# Fitting a nanobody to a UBC core domain

The target, a UBC core domain-containing protein from Protostomia: MATSSGGDSQEGWLFLVASGSGDGSVSWGLENEDDMDLRVWTGTIIGPPRTTYEGRIYNLRIECGDDYPQRPPNVWFITRINMKGIDHMGKVCSRDVPILCKWQNSYTMATLLRDLRRSMTLKENLKLPQPPEGSTY

The starting nanobody (VHH): QVQLQESGGGLVQPGGSLRLSCAASGSISSLVFMGWYRQAPGKQREPVAISLTEEKLLYAEPVKGRFTISRDNAQNKVYLQMNSLKPEDTAVYYCWLFDVELFKPSWGQGTQVTVSS

Predicted starting complex, target first:
Amino acid sequence: MATSSGGDSQEGWLFLVASGSGDGSVSWGLENEDDMDLRVWTGTIIGPPRTTYEGRIYNLRIECGDDYPQRPPNVWFITRINMKGIDHMGKVCSRDVPILCKWQNSYTMATLLRDLRRSMTLKENLKLPQPPEGSTY
Amino acid sequence: QVQLQESGGGLVQPGGSLRLSCAASGSISSLVFMGWYRQAPGKQREPVAISLTEEKLLYAEPVKGRFTISRDNAQNKVYLQMNSLKPEDTAVYYCWLFDVELFKPSWGQGTQVTVSS
């Protein structure tokens, strides 16, 4: 997927280098295009229908540490969210989120973001009251 | 699966030039980064030059102004023009491809560059 130059990100889509799912529900792009270590990425999730997240744009920071992919990345929501497994600073807690708890080195950004989006549809999350749309940590 | 084949390494005198070439084959995603890393004896592998796109090119500080990366997306090739070579450039140079969709790197087998009188 080619990126559009010159545009500011409206929904986290207009990074110089970005990829995403074919249905547009998740995307990811390099946060710092001058970092040769490719360590920090921005992710985007569109809240699924029939949940309190519906239609909201969630931006995430994803940090691939030195032991990635043997260890999971560190993941934070930038956009405020009320969801099980996300702490008061927006960090996705590996103990409470199965994909991070049972991480496999074959998992990709797509796998991670899709699983987080799927979690929004789980019974424990889908009706949770949400912070003001667009608010950030 | 992506396979990377390097060529162009060798022995050169200080101040000389070499051009490395790398051809990628196999199942290559529509969005890939391509580039070059190097590993000198007793040191960790380090990035040298990375092409995020044909136009967004990154260089490590020690090689800025001396090395030029370019790529041909139609042929899935990446090149490294190395000018004004110094003994500290002596290393095995690895072609590298990063598949952004699969989030996976691929590596070539390496080609030796030796800068010595």
């Amino acid at each position: 997927m080619a990126t559009s130059s010159g545009g500011d990100s409206q929904e986290g889509w207009l990074f110089l280098v970005a990829s995403g799912s074919g249905d547009g529900s998740v995307s990811w792009g390099l946060e710092n295009e001058d970092d040769m270590d490719l360590r920090v990425w921005t992710g985007t999730i569109i809240g699924p229908p029939r949940t309190t997240y519906e239609g909201r744009i969630y931006n995430l920071r994803i940090e691939c540490g030195d032991d990635y992919p043997q260890r999971p990345p560190n993941v934070w929501f930038i956009t405020r969210i009320n969801m099980k497994g996300i702490d008061h600073m927006g960090k996705v807690c590996s103990r409470d989120v199965p994909i991070l708890c049972k991480w496999q080195n074959s998992y990709t950004m797509a796998t991670l973001l899709r699983d987080l989006r799927r979690s929004m549809t789980l019974k424990e999350n889908l009706k949770l009251p949400q912070p003001p749309e667009g608010s950030t940590y | 699966q992506v396979q990377l084949q390097e060529s162009g390494g060798g022995l050169v005198q200080p101040g000389g030039s070499l051009r490395l070439s790398c051809a990628a084959s196999g199942s290559i995603s529509s969005l890939v980064f391509m580039g070059w890393y190097r590993q000198a004896p007793g040191k960790q592998r380090e990035p040298v030059a990375i092409s995020l796109t044909e136009e967004k090119l990154l260089y490590a500080e020690p090689v800025k102004g001396r090395f030029t990366i370019s790529r041909d997306n139609a042929q899935n090739k990446v090149y490294l023009q190395m000018n004004s070579l110094k003994p500290e450039d002596t290393a095995v140079y690895y072609c590298w491809l990063f598949d952004v969709e699969l989030f996976k790197p691929s590596w070539g087998q390496g080609t030796q560059v030796t800068v010595s009188s």

The site on the target had three neighboring parts. One was a largely hydrophobic patch formed by Trp28, Trp41, Cys64, Tyr68, Thr108 and Met109. Another was the short stretch from Leu16 to Ser19. The third ran from Leu30 into a loop where the acidic Glu33, Asp34, Asp35 and Asp37 mingled with the nonpolar Met36 and Leu38. The binder's CDR3 faced the hydrophobic patch, CDR1 lay over Val17, and CDR2 met the acidic loop.

Residues are numbered sequentially along each chain, with no antibody scheme applied. Each trial was compared with the working design, meaning the best sequence up to that point. All structures and effects are model predictions, untested by experiment.

## Trial 1: Leu52→Val

Leu52→Val in CDR2 greatly reduced predicted binding. The leucine had reached target Leu30 and Glu33, whereas valine met Leu38 instead. Nearby contacts rearranged, with binder Ile50 gaining target Leu38 and binder Trp96 losing it. The shorter, β-branched side chain probably could not fill the same space.

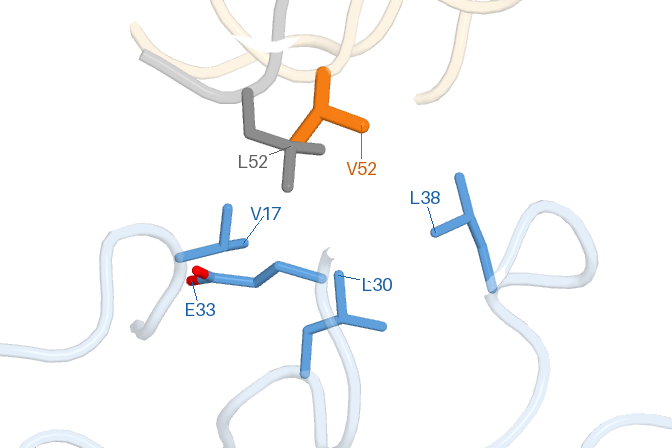
Leu52→Val beside target Leu30, Glu33 and Leu38, with the old side chain gray, the new one orange and target residues blue. Only one of the repeated predictions is pictured each time, with dashes for its possible hydrogen bonds; a bond that most other predictions lack is treated as absent in the text.

## Trial 2: Tyr59→Phe + Val100→Phe

With Tyr59→Phe + Val100→Phe, computed binding went down sharply, and no reliable complex emerged. Tyr59 in CDR2 had only grazed target Met36, but Val100 in CDR3 had rested on target Trp41 and hydrogen-bonded through its backbone to Trp28. A ring may have been too large for that close approach, although the two mutations were not separated.

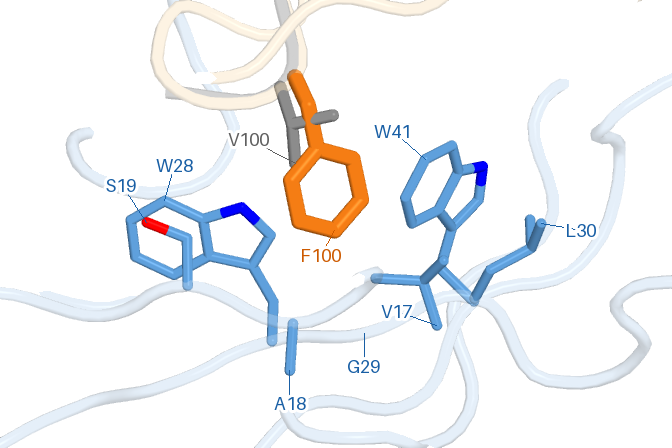
Val100→Phe near target Val17, Trp28 and Trp41.

## Trial 3: Ile50→Leu

Ile50→Leu left predicted binding essentially unchanged and was not kept. Both isomers lay against target Met36, although binder Leu31 lost target Ala18 and binder Leu52 lost target Leu30. This CDR2 position seemed tolerant of a change in aliphatic shape.

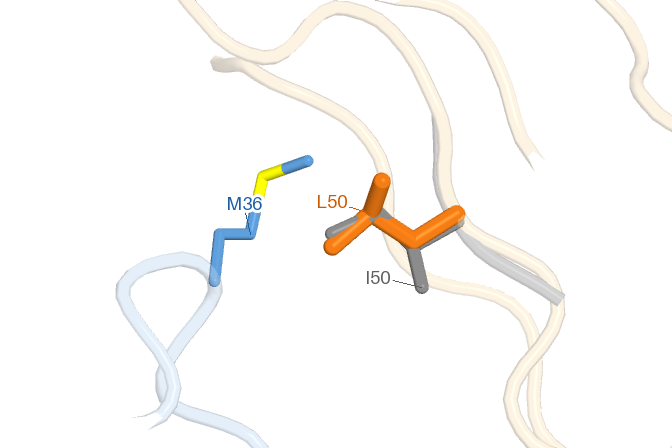
Ile50→Leu beside target Met36.

## Trial 4: Phe103→Trp

Predicted binding was much reduced by Phe103→Trp in CDR3. Phenylalanine had sat among target Trp41, Cys64, Tyr68 and Met109. Tryptophan kept those neighbors and added Thr108, while binder Leu31 lost target Ala18. These contacts hardly explained so large a loss, but the bigger ring may have strained the fit.

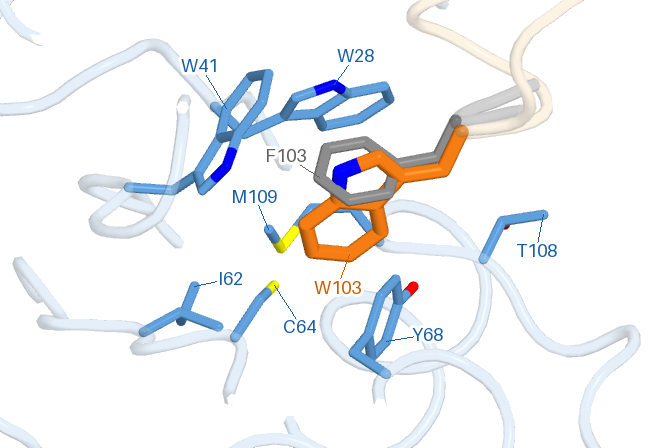
Phe103→Trp among target Trp41, Cys64, Tyr68, Thr108 and Met109.

## Trial 5: Phe33→Asn + Phe103→Trp

Phe33→Asn + Phe103→Trp sent computed binding far down and left the binder's placement uncertain. Phe33 in CDR1 had touched target Val17, Leu38 and Trp41, a nonpolar surface with little to offer an amide. Since tryptophan at 103 was damaging alone, the cost of asparagine could not be judged.

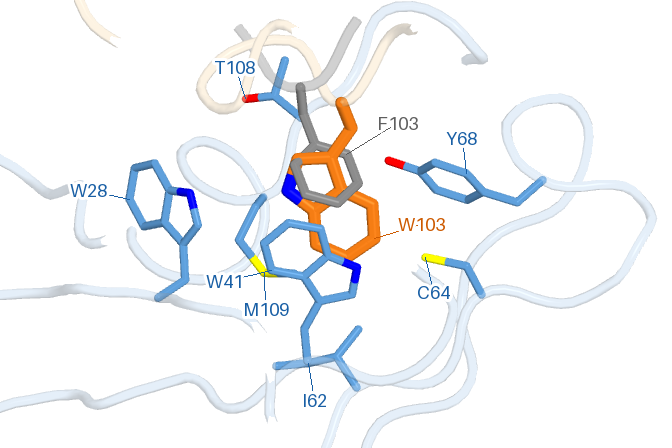
Phe103→Trp with target Trp28, Trp41, Tyr68 and Met109.

## Trial 6: Glu101→Asp + Phe103→Ala

Computed binding fell steeply with Glu101→Asp + Phe103→Ala. Glu101 had merely brushed target Ser19 and Trp28, and aspartate formed a hydrogen bond to Ser19. Alanine, however, retained only target Tyr68, giving up Trp41, Cys64 and Met109. A peripheral hydrogen bond probably could not repay the loss of so much hydrophobic packing.

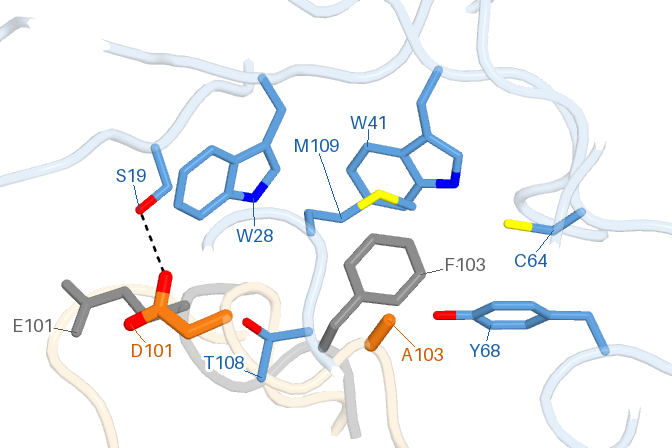
Glu101→Asp + Phe103→Ala near target Ser19, Trp41 and Tyr68.

## Trial 7: Leu58→Arg + Val100→Phe

Leu58→Arg + Val100→Phe severely reduced predicted binding and gave no dependable structure. Leu58 in CDR2 had lain across target Glu33, Asp34 and Met36. Arginine might seem suited to an acidic loop, but its own effect was hidden by the pairing. Both variants containing Phe100 had now lost a defined binding mode, which cast suspicion on that ring.

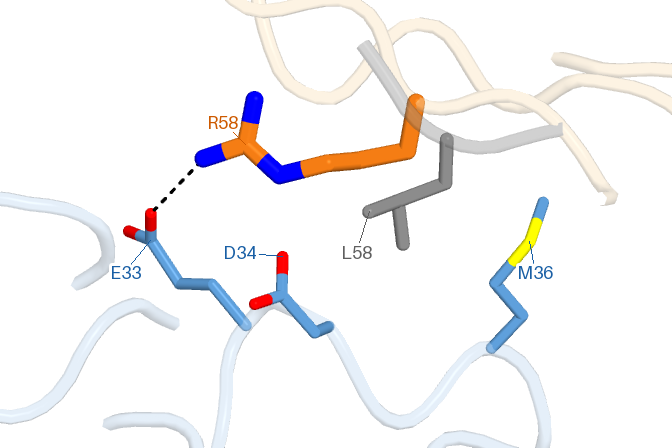
Leu58→Arg beside target Glu33, Asp34 and Met36.

## Trial 8: Leu58→Val

Computed binding went down with Leu58→Val. Valine held target Met36 but no longer reached Glu33 or Asp34, and the binder shifted. Its Phe98 gained target Leu38, but Phe33 left Val17, Lys56 lost its salt bridge to Asp34, and Val100 lost its backbone hydrogen bond to Trp28. Leucine's reach apparently helped to seat the whole interface.

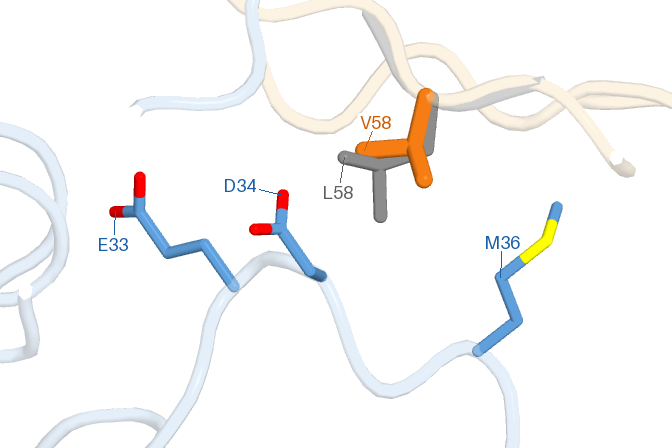
Leu58→Val near target Glu33, Asp34 and Met36, with the old binder superimposed on the new pose.

## Trial 9: Phe98→Trp + Phe103→Tyr

After Phe98→Trp + Phe103→Tyr, predicted binding was greatly reduced, and the complex could not be modelled with confidence. Both CDR3 phenylalanines had leaned on target Trp41. Burying a tyrosine hydroxyl may have been costly, or the two enlarged side chains may have crowded each other.

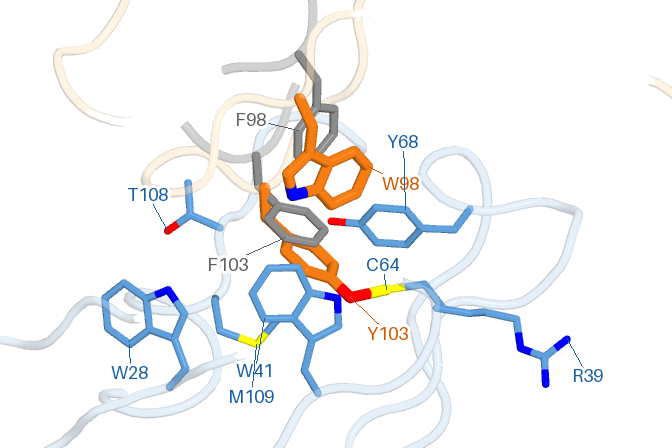
Phe98→Trp + Phe103→Tyr around target Trp41, Cys64 and Tyr68.

## Trial 10: Phe33→Lys + Phe98→Thr

Phe33→Lys + Phe98→Thr brought a large drop in computed binding, with no trustworthy placement of the binder. The pair removed two rings from target Trp41 and introduced a charge where Phe33 had met Val17 and Leu38. Polar side chains were probably poor partners for this surface. The starting sequence remained the working design.

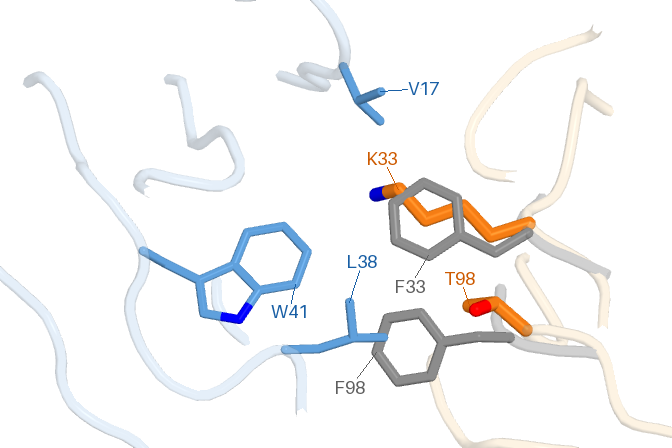
Phe33→Lys + Phe98→Thr near target Val17, Leu38 and Trp41, with the variant superimposed on the earlier pose.

## Trial 11: Phe33→Leu

Phe33→Leu improved predicted binding and entered the working design. Leucine kept target Val17 and Leu38 while releasing Trp41. Binder Leu31 lost Val17, but Leu52 and Val100 gained it, and binder Thr53 reached target Leu16. A smaller side chain that was still nonpolar seemingly let its neighbors settle closer to the target.

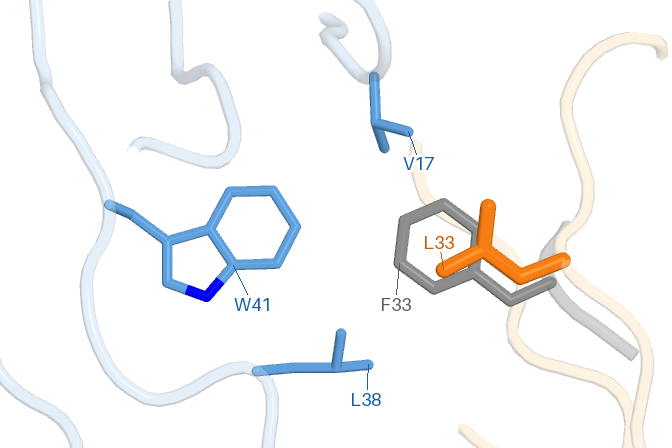
Phe33→Leu among target Val17, Leu38 and Trp41.

## Trial 12: Ile50→Trp

Against the new working design, Ile50→Trp drove computed binding far down, and no convincing complex was found. Isoleucine had rested on target Met36, as leucine had earlier. The broad, rigid indole was probably too bulky to fit against that loop.

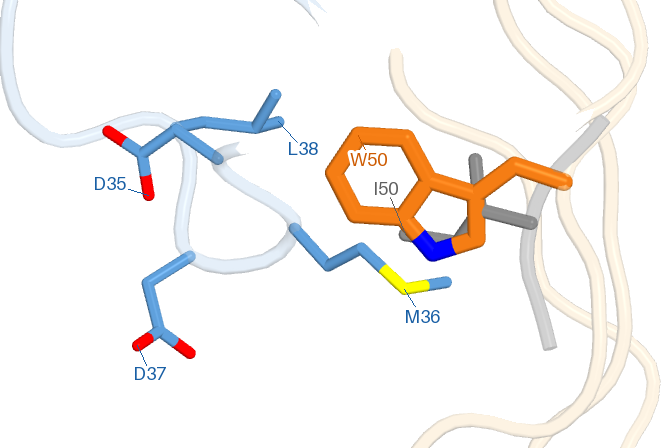
Ile50→Trp beside target Asp35, Met36, Asp37 and Leu38.

## Trial 13: Leu52→Asn + Tyr59→Ile

Predicted binding was heavily reduced by Leu52→Asn + Tyr59→Ile, and the binding mode became uncertain. Leu52 had been touching target Val17, Leu30 and Glu33, whereas Tyr59 scarcely met Met36. Placing an amide in that mostly nonpolar setting at 52 was the likelier cause, though a structural role for Tyr59 could not be excluded.

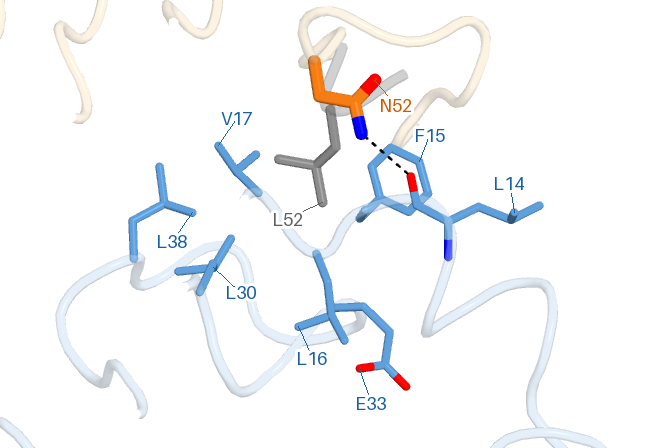
Leu52→Asn near target Val17, Leu30 and Glu33.

## Trial 14: Phe98→Trp

Computed binding held roughly steady with Phe98→Trp, so phenylalanine stayed. Tryptophan kept target Trp41 and added Tyr68. Hydrogen bonds appeared from binder Glu101 to target Ser19 and from the Phe103 backbone to Tyr68, but binder Lys56 and Leu58 lost Glu33, and Val100 lost Ala18. Gains and losses apparently balanced. This tolerance pointed to Tyr103, or the combination, in trial 9, although position 33 had since changed.

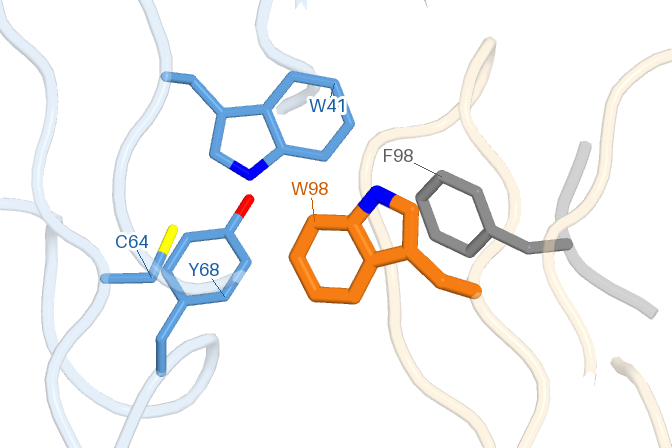
Phe98→Trp beside target Trp41, Cys64 and Tyr68.

## Trial 15: Leu31→Ile + Leu58→His

Leu31→Ile + Leu58→His lowered predicted binding by a wide margin. In CDR1, isoleucine only skimmed target Ala18, where leucine had made firm contact. Histidine stayed against target Asp34 and Met36 but exchanged packing on Glu33 for a hydrogen bond to its backbone. Poorer nonpolar fit at either position may have outweighed the new bond.

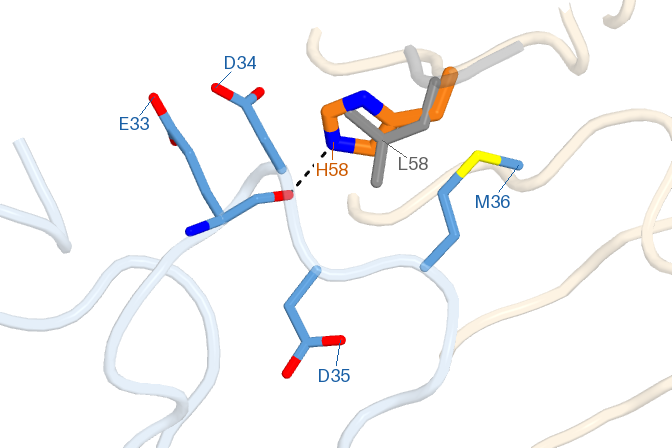
Leu58→His along target Glu33, Asp34, Asp35 and Met36.

## Trial 16: Ile50→Met + Thr53→Ile

Computed binding went up with Ile50→Met + Thr53→Ile, and both mutations joined Leu33 in the working design. Their target partners stayed the same, Met36 for position 50 and Leu16 for position 53. Elsewhere, binder Phe98 gained target Leu38 and binder Leu52 lost Leu30. Flexible methionine may have fitted the loop better, and isoleucine may have suited Leu16 better than a hydroxyl-bearing threonine, but neither was tested alone.

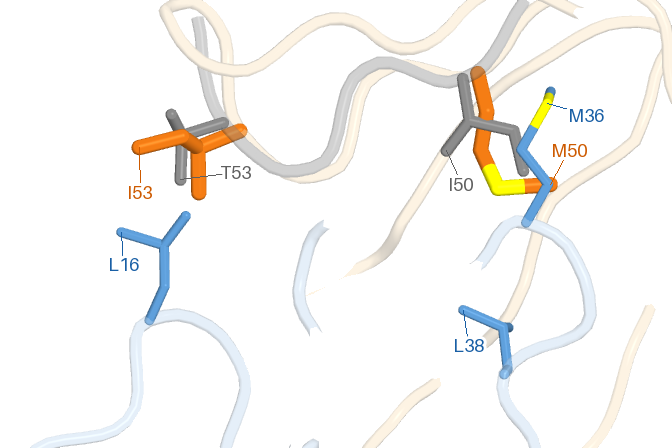
Ile50→Met + Thr53→Ile with target Leu16, Met36 and Leu38.

## Trial 17: Leu31→Phe + Glu101→His

Leu31→Phe + Glu101→His made little difference to predicted binding, and neither mutation was retained. In the working design Leu31 touched target Val17 and Ala18; phenylalanine touched only Val17. Histidine turned a glancing contact with target Ser19 into a hydrogen bond. The effects were presumably either small or offsetting.

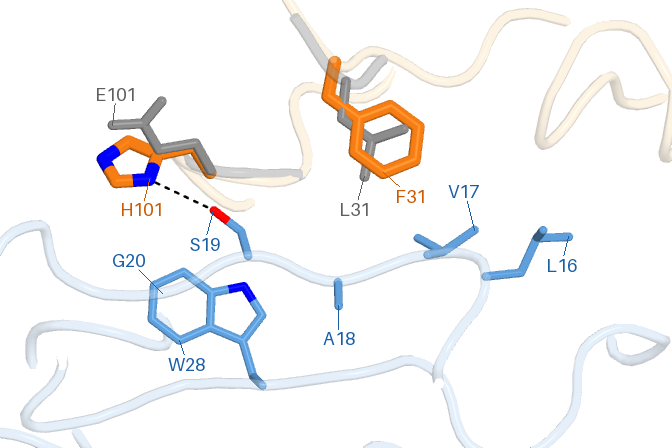
Leu31→Phe + Glu101→His near target Val17, Ala18, Ser19 and Trp28.

## Trial 18: Glu101→Asp + Phe103→Leu

Predicted binding was reduced by Glu101→Asp + Phe103→Leu. Asp101 hydrogen-bonded to target Ser19 and, backbone to backbone, to Met109, while binder Leu102 gained contacts with Tyr68 and Thr108. Leucine at 103 kept target Trp41, Cys64, Tyr68 and Met109 but missed Trp28, which Phe103 had by then reached, and binder Val100 lost Ala18. The flat ring probably filled this aromatic patch better, although aspartate could have shared in the loss.

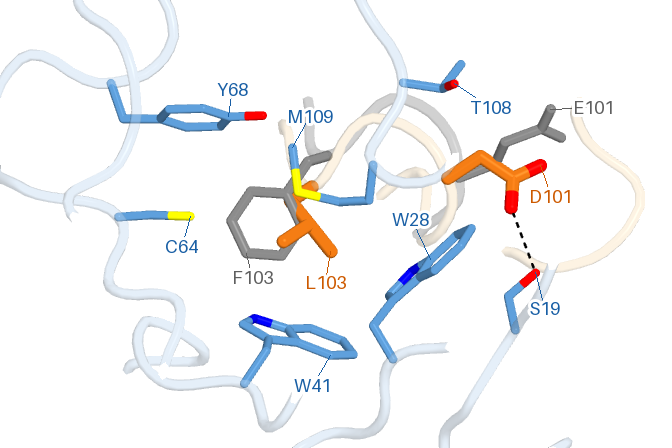
Glu101→Asp + Phe103→Leu near target Ser19, Trp28, Trp41 and Met109, with the old binder superimposed on the new pose.

## Phe33→Leu + Ile50→Met + Thr53→Ile

The best design was that of trial 16: QVQLQESGGGLVQPGGSLRLSCAASGSISSLVLMGWYRQAPGKQREPVAMSLIEEKLLYAEPVKGRFTISRDNAQNKVYLQMNSLKPEDTAVYYCWLFDVELFKPSWGQGTQVTVSS

Its predicted binding was greatly improved over the start, and its interface was modelled with confidence.

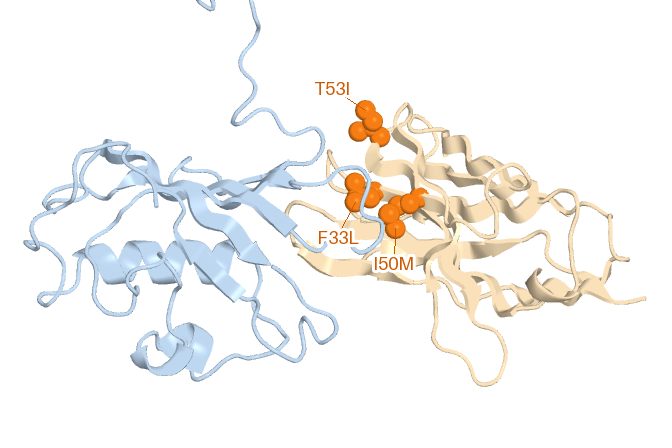
The final complex, with the target pale blue, the binder pale orange and the side chains of Leu33, Met50 and Ile53 as orange spheres.

## What the predictions favored

The predictions favored a mainly hydrophobic interface with closely matched side-chain sizes. In CDR3, Phe103 filled the patch of target Trp28, Trp41, Cys64, Tyr68 and Met109, and every variant that replaced it fared worse. Position 98 accepted phenylalanine or tryptophan against Trp41, while the compact Val100 combined packing with a backbone hydrogen bond to Trp28.

Elsewhere, aliphatic side chains were preferred. Binder Leu33 covered target Val17 and Leu38, Leu31 covered Val17 and Ala18, and Met50 and Ile53, favored as a pair, met Met36 and Leu16. Leucines at 52 and 58 reached the acidic loop, where binder Lys56 supplied a salt bridge to Asp34.

The models argued against shortening 52 or 58 to valine and against tryptophan at 50 or 103. Paired mutations suggested, less firmly, avoiding phenylalanine at 100 and polar residues at 33, 52, 58 and 98. No variant that added a hydrogen bond improved predicted binding; the gains came with nonpolar side chains of suitable size.